Designing a minibinder against a Clostridium Rho termination factor-like domain

A phenylalanine sits in a loop of the target, between a tyrosine and a serine, with lysine-bearing helices nearby. The target is the Rho termination factor-like N-terminal domain-containing protein from Clostridium, possibly just one domain of it. Every structure here, and every gain, loss or tie, is a computational estimate rather than a measurement.

Target sequence: MFKLKKLNVIRIVETKEEKAVLESQGFEEMGEVKPDYDNMAYNDLKQIAKDKNVEGYFSMKKEDLIAVLKGLESEGK

Starting binder, 92 residues: SLLPFMGLFLILKSLSRDEQIKLMVRVLDKVISLVKDKKFRRHLRRVKDLVLDPGEEDRMDFFMGAMEAVADQLPRDEFMRIHREVRKIMNQ

The predicted pose of the binder on its target:
């Protein structure tokens, strides 16, 4: 999955080919990198969980946040 | 956002560990008494347990995360009530 931005317009595409088309039209990739949850700080993990609407994210320890986020990633969420 | 609770954060930073815990628990008990959603209350009770755990290294992060969730996720009327009561605790 690739997320690209041009001015205030954001596009999300699934393939490298679609990404290349958008880049040729002036979109720039927003620096989306596959998250390495195991090496993230606790507060960064908590913010990601919050943004993904994980119920009760604020009461989870780091290892629990990592497990939930990895589970969501494997489900494409 | 933590903005509504920045005053509380600054007070907590000025306190000893034991006084921080006492104030956090006092605030959490008040918040729990005012929140209507049962699942939200359950998560707040877990935060209270974490704040009270002697071995917890991220106590402040758990507490402030809970307060941020209060500001960001509760219906406005519940948040405003909670904010008012928390300010009363701060002003004793």
């Amino acid at each position: 999955m690739f997320k690209l931005k041009k001015l205030n317009v954001i596009r999300i595409v699934e393939t490298k080919e679609e990404k290349a088309v958008l880049e040729s039209q002036g979109f720039e990739e927003m620096g989306e990198v596959k998250p390495d949850y195991d090496n993230m700080a606790y507060n960064d993990l908590k913010q990601i969980a919050k943004d993904k609407n994980v119920e009760g994210y604020f009461s989870m320890k780091k290892e629990d946040l990592i497990a939930v986020l990895k589970g969501l990633e494997s489900e494409g969420k | 956002s933590l903005l509504p609770f920045m005053g509380l954060f600054l007070i907590l930073k000025s306190l000893s560990r034991d006084e921080q815990i006492k104030l956090m628990v006092r605030v959490l008990d008040k918040v729990i008494s005012l929140v209507k959603d049962k699942k939200f209350r359950r998560h707040l009770r877990r935060v209270k347990d974490l704040v009270l755990d002697p071995g917890e290294e991220d106590r402040m992060d758990f507490f402030m995360g809970a307060m941020e969730a209060v500001a960001d996720q509760l219906p406005r009327d519940e948040f405003m009530r909670i904010h008012r009561e928390v300010r009363k605790i701060m002003n004793q």

The binder presents its third and fourth helices to the target, surrounding that phenylalanine, Phe58. Each mutant is built from the baseline, the best design so far, and compared with it. Mutations always refer to the binder.

If we introduce p.Arg46Asp/p.Ala69Ser, does binding go down?

Prediction: Yes, it drops sharply, and no reliable pose emerges. In the baseline, binder Arg46 on helix 3 touches target Ser59, and binder Ala69 on helix 4 rests against target Phe58. Reversing a charge or putting a hydroxyl beside the ring could each be costly. The baseline stays.

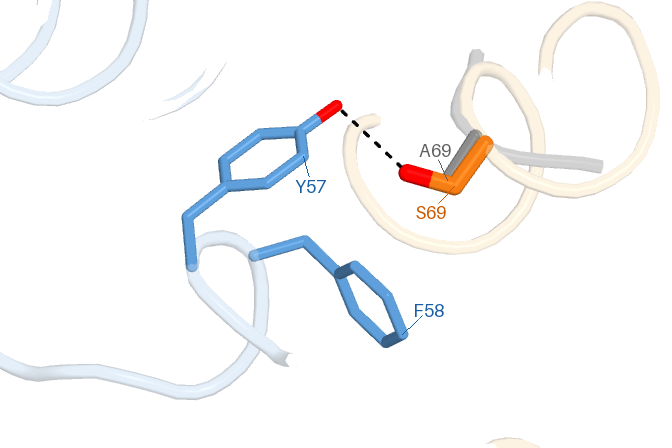
The p.Ala69Ser mutation near target Tyr57 and Phe58, with the old side chain gray, the new one orange and target residues blue. Each close-up shows one of several predicted models, with close polar atoms joined by dashes; the text goes by what most predictions agree on, which may be fewer bonds.

What does p.Arg42Lys do to binding?

Prediction: It leaves binding about the same. Binder Arg42 on helix 3 only grazes target Glu55, and lysine keeps the charge without making a lasting contact. There seems to be little to lose here, and the mutation is not kept.

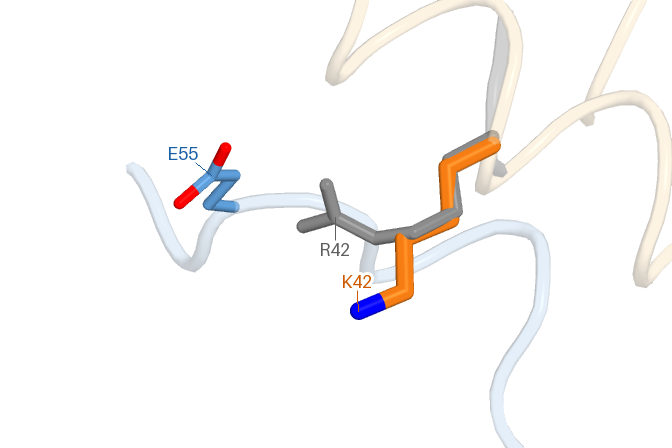
The p.Arg42Lys mutation with target Glu55.

Would p.Ser1Gln/p.Phe40Ile help or hurt the interaction?

Prediction: Hurt. Binder position 1 has no lasting target contact either way. On helix 3, binder Phe40 lies against target Phe58, whereas the shorter isoleucine loses touch. That lost aromatic contact is the likelier cause, despite a new salt bridge from binder Arg46 to target Asp64. The baseline stays.

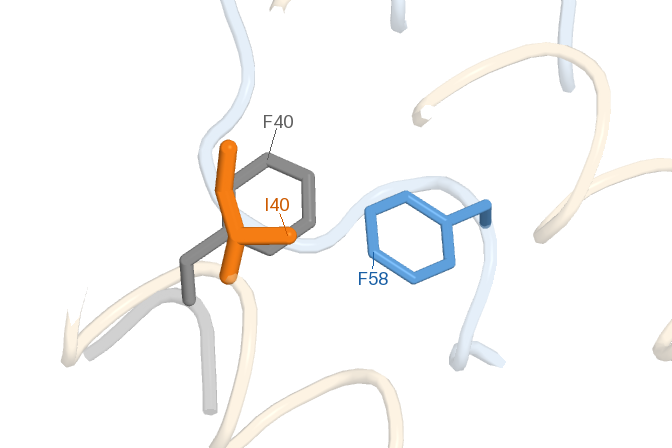
The p.Phe40Ile mutation with target Phe58.

Does binding survive p.His43Asn intact?

Prediction: Yes, essentially intact. Binder His43 on helix 3 lies along target Glu55, Gly56 and Phe58. Asparagine still touches the latter two and hydrogen-bonds to target Glu55 and Ser59. The new bonds may merely offset the loss of the ring, and the baseline keeps histidine.

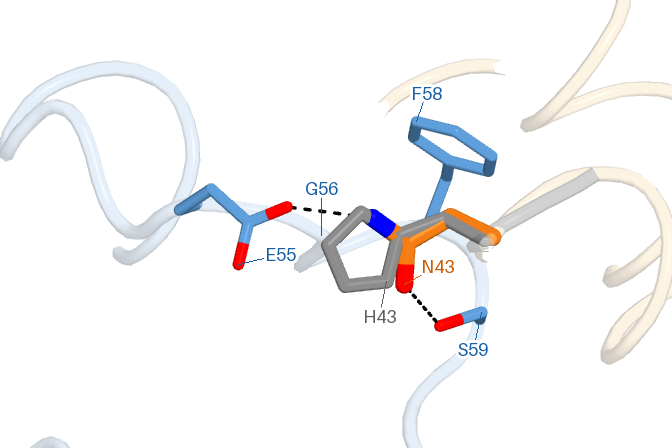
The p.His43Asn mutation with target Glu55, Gly56, Phe58 and Ser59.

What is the verdict on p.Lys39Asn/p.Ala66Lys: a help, a hindrance or neither?

Prediction: A major hindrance, with no trustworthy complex. In the baseline, binder Lys39 on helix 3 touches target Glu55, and binder Ala66 on helix 4 meets target Phe58. A long, charged lysine plausibly crowds the ring, though losing the charge at 39 may also matter. Neither is kept.

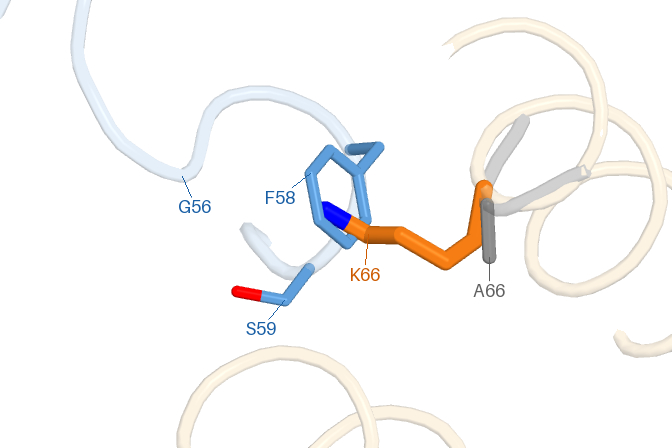
The p.Ala66Lys mutation, laid onto the baseline pose, with target Gly56, Phe58 and Ser59.

If we introduce p.Phe62Leu, does binding go down?

Prediction: No, it goes up. Binder Phe62 on helix 4 spreads across target Tyr42, Ser59, Met60 and Lys61, while leucine touches only Tyr42. Elsewhere, binder Lys39 gains a salt bridge to target Glu55, binder His43 a hydrogen bond to target Ser59, and binder Leu50 a contact with target Lys61. The smaller side chain may let helix 3 settle better. This mutant becomes the baseline.

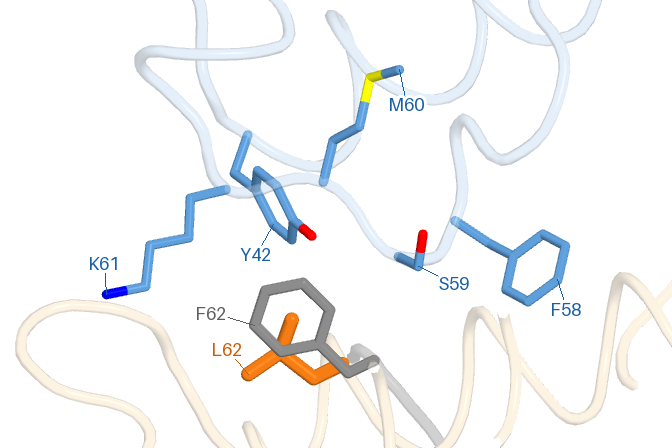
The p.Phe62Leu mutation with target Tyr42, Phe58, Ser59, Met60 and Lys61.

What does p.His43Tyr/p.Asp72Gln do to binding?

Prediction: It impairs binding severely, leaving the pose uncertain. The mutations remove binder His43, which hydrogen-bonds to target Ser59, and binder Asp72 on helix 4, which pairs with target Lys50. Tyrosine may be too bulky against the loop, and neutral glutamine cannot form a salt bridge. Either could be responsible, and both are discarded.

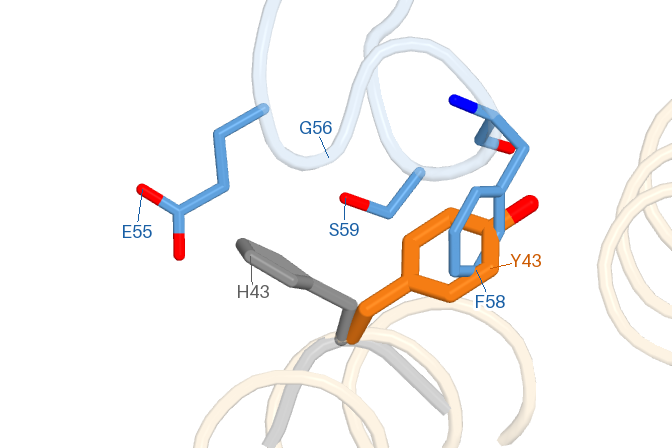
The p.His43Tyr mutation, laid onto the baseline pose, with target Glu55, Gly56, Phe58 and Ser59.

Would p.Lys13Ala/p.His43Asn help or hurt?

Prediction: Help. Binder position 13, on helix 1, makes no lasting target contact before or after. Binder Asn43 keeps the hydrogen bond to target Ser59 and adds one to target Glu55. Binder Asp58 now touches target Tyr42, although binder Lys39 loses its salt bridge and binder Glu57 its bond to the target Lys62 backbone. Asparagine alone was neutral on the earlier baseline, so the credit remains unassigned. Both mutations carry forward.

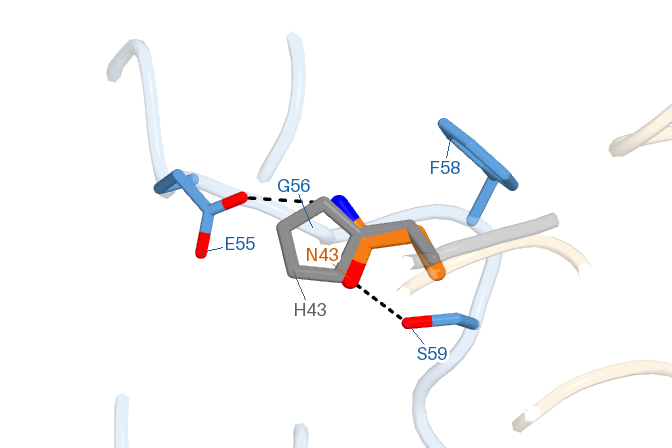
The p.His43Asn mutation with target Glu55, Gly56, Phe58 and Ser59.

Does binding survive p.Ala66Glu intact?

Prediction: No, it weakens drastically, and the binder cannot be placed with confidence. The methyl group of binder Ala66 sits against target Phe58. Lysine here also accompanied a collapse, which suggests that long, charged side chains of either sign fit poorly beside the ring. Alanine stays.

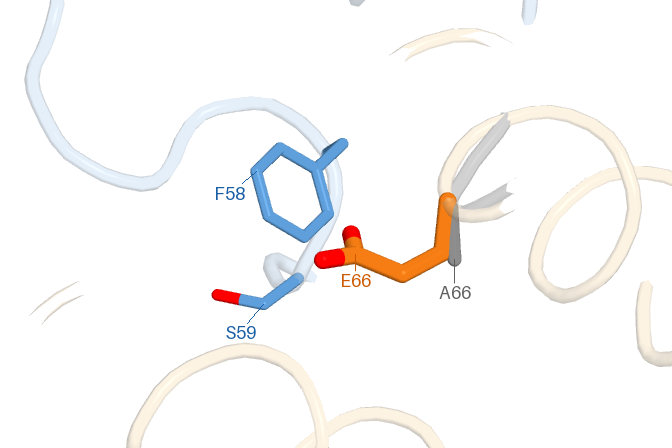
The p.Ala66Glu mutation, laid onto the baseline pose, with target Phe58 and Ser59.

Is p.Lys39Ala/p.Leu62Trp a help, a hindrance or neither?

Prediction: A hindrance. Binder Ala39 still touches target Glu55, but carries no charge. Binder Trp62 covers target Tyr42, Ser59, Met60 and Lys61, as phenylalanine did. Meanwhile, binder Asn43 loses its bond to target Glu55, and binder Leu50 leaves target Lys61. A big ring at 62 may again displace helix 3, though the alanine could contribute. The baseline stays.

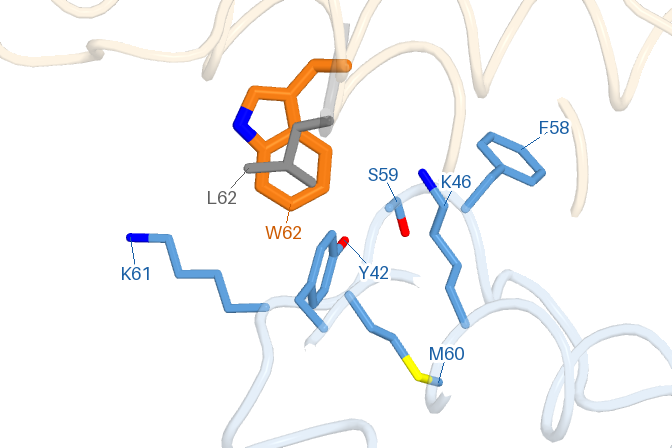
The p.Leu62Trp mutation with target Tyr42, Lys46, Phe58, Ser59, Met60 and Lys61.

If we introduce p.Leu50Arg, does binding go down?

Prediction: Yes, it drops steeply. Like the leucine on helix 3, binder Arg50 touches target Lys61, and it adds hydrogen bonds to target Tyr42 and the backbone of Ser59 and Met60. However, binder Asp58 and Asp61 lose target Tyr42, and binder Gln73 loses its bond to target Tyr57. Arginine probably disturbs the fit while placing a positive charge beside a lysine. Leucine stays.

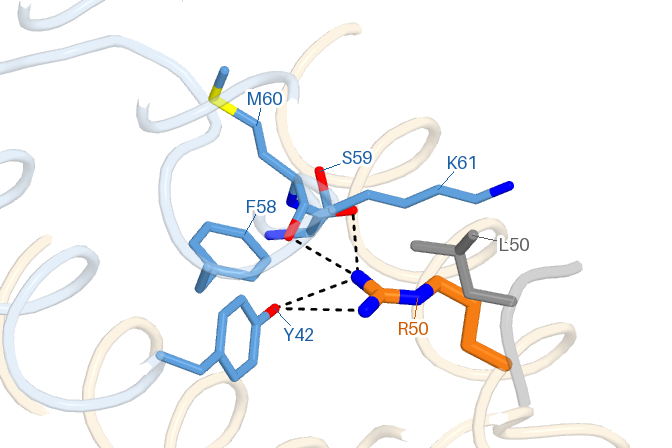
The p.Leu50Arg mutation with target Tyr42, Phe58, Ser59, Met60 and Lys61.

What does p.Asn43Asp do to binding?

Prediction: It impairs binding. Binder Asp43 still touches target Phe58 but loses asparagine's hydrogen bonds to target Glu55 and Ser59. Binder Asp58 also leaves target Tyr42, while binder Glu57 gains contacts with target Lys61 and Lys62. In this setting, the charged group may be left without a good partner. Asparagine stays.

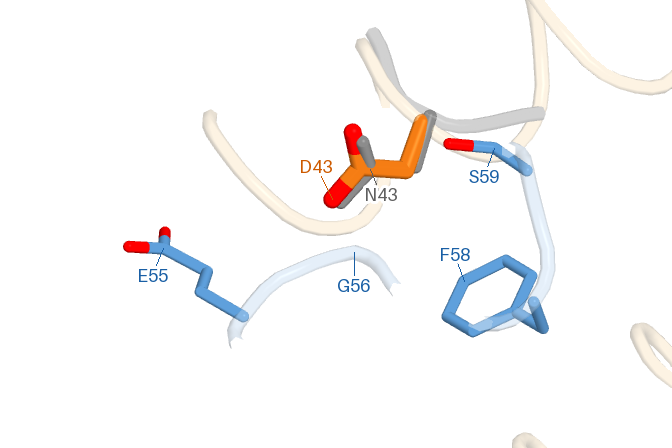
The p.Asn43Asp mutation with target Glu55, Gly56, Phe58 and Ser59.

Would p.Ala69Gly/p.Gln73Ala help or hurt?

Prediction: Hurt, badly, with no dependable pose. These helix 4 mutations remove the methyl of binder Ala69 from target Phe58 and the hydrogen bond from binder Gln73 to target Tyr57. Glycine may also loosen the helix. Their effects cannot be separated, and neither is kept.

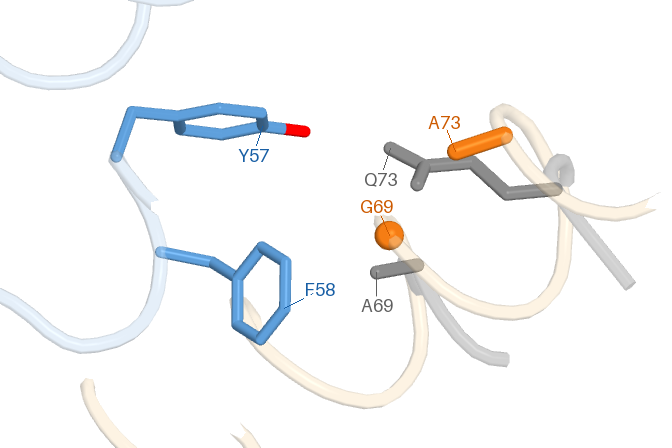
The p.Ala69Gly/p.Gln73Ala mutations with target Tyr57 and Phe58.

Does binding survive p.Asn43Asp/p.Leu50Ile intact?

Prediction: Yes, and it improves. Binder Asp43 lacks the bond to target Glu55, but this time hydrogen-bonds to target Ser59. Binder Ile50 keeps the contact with target Lys61. Salt bridges form from binder Lys39 to target Glu55 and from binder Asp53 to target Lys61, and binder Leu62 reaches target Ser59. Since aspartate alone was unfavorable, isoleucine seems to tip the balance, perhaps by adjusting how helix 3 sits, though it is never tested alone. The pair becomes the baseline.

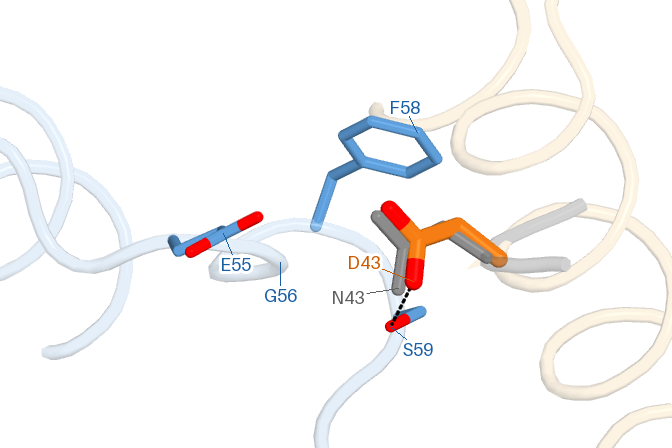
The p.Asn43Asp mutation with target Glu55, Gly56, Phe58 and Ser59.

What is the verdict on p.Asp43Tyr: a help, a hindrance or neither?

Prediction: A severe hindrance, with no credible pose. Binder Asp43 fits against target Phe58 and bonds to Ser59. Both mutants with tyrosine here fail to settle, suggesting that its ring exceeds the space available. Aspartate stays.

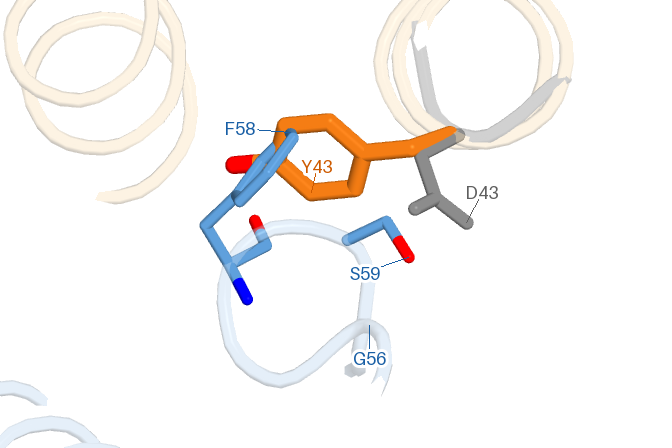
The p.Asp43Tyr mutation, laid onto the baseline pose, with target Gly56, Phe58 and Ser59.

If we introduce p.Asp43His/p.Gly65Asp, does binding go down?

Prediction: Yes, by a wide margin. Binder His43 touches target Glu55, Gly56 and Phe58 but lacks the bond to Ser59. On helix 4, binder Gly65 only brushes target Lys46 and Phe58, whereas aspartate presses on both and pairs with the lysine. Binder Glu56 gains a salt bridge to target Lys61, but those of binder Lys39 and Asp53 vanish. Earlier baselines tolerate histidine, so crowding at 65 is a plausible but unproven cause. The baseline stays.

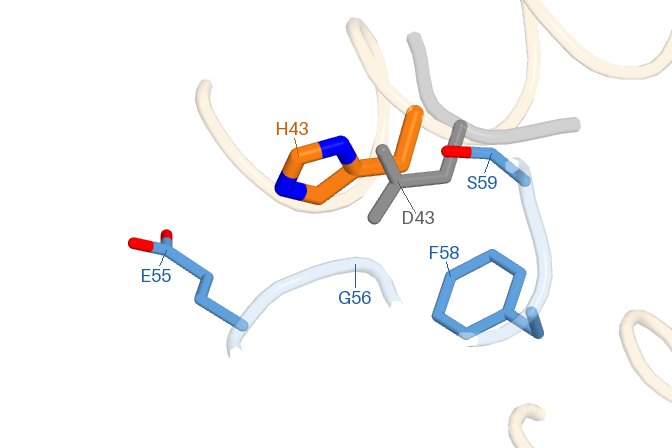
The p.Asp43His mutation with target Glu55, Gly56, Phe58 and Ser59.

The best design overall is p.Lys13Ala/p.His43Asp/p.Leu50Ile/p.Phe62Leu. Its modelled interface is confident, and it is predicted to bind far better than the starting binder.

Final sequence: SLLPFMGLFLILASLSRDEQIKLMVRVLDKVISLVKDKKFRRDLRRVKDIVLDPGEEDRMDLFMGAMEAVADQLPRDEFMRIHREVRKIMNQ

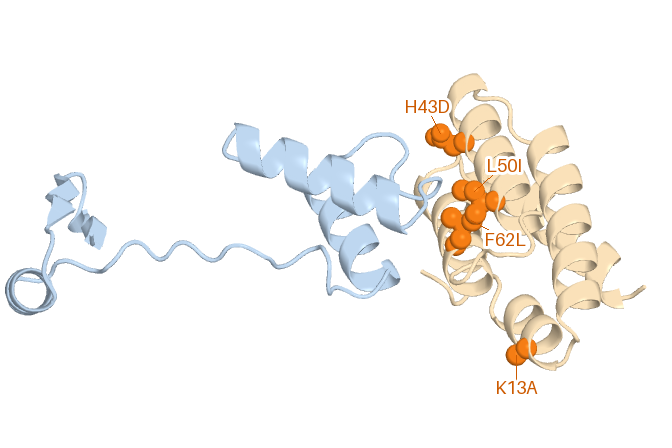
The final complex, with the target pale blue, the binder pale orange and side chains that differ from the start as orange spheres.

The predictions favor a snug, nonpolar surround for target Phe58, built from binder Phe40, Val47, Ala66 and Ala69, with glycine left at 65. Binder position 43 suits a compact polar residue that bonds to target Ser59: asparagine, or aspartate when paired with Ile50. Medium aliphatic side chains are favored at binder 50, against target Lys61, and at binder 62, against target Tyr42.

Around this core, the best model has salt bridges from binder Lys39 to target Glu55 and binder Asp53 to target Lys61. It also has hydrogen bonds from binder Gln73 to target Tyr57 and binder Asp61 to target Asn43 and Lys46. The predictions argue against long, charged residues at binder 66, arginine at 50, tyrosine at 43 and large aromatics at 62. Extra contacts from one side chain can come at the expense of the fit elsewhere.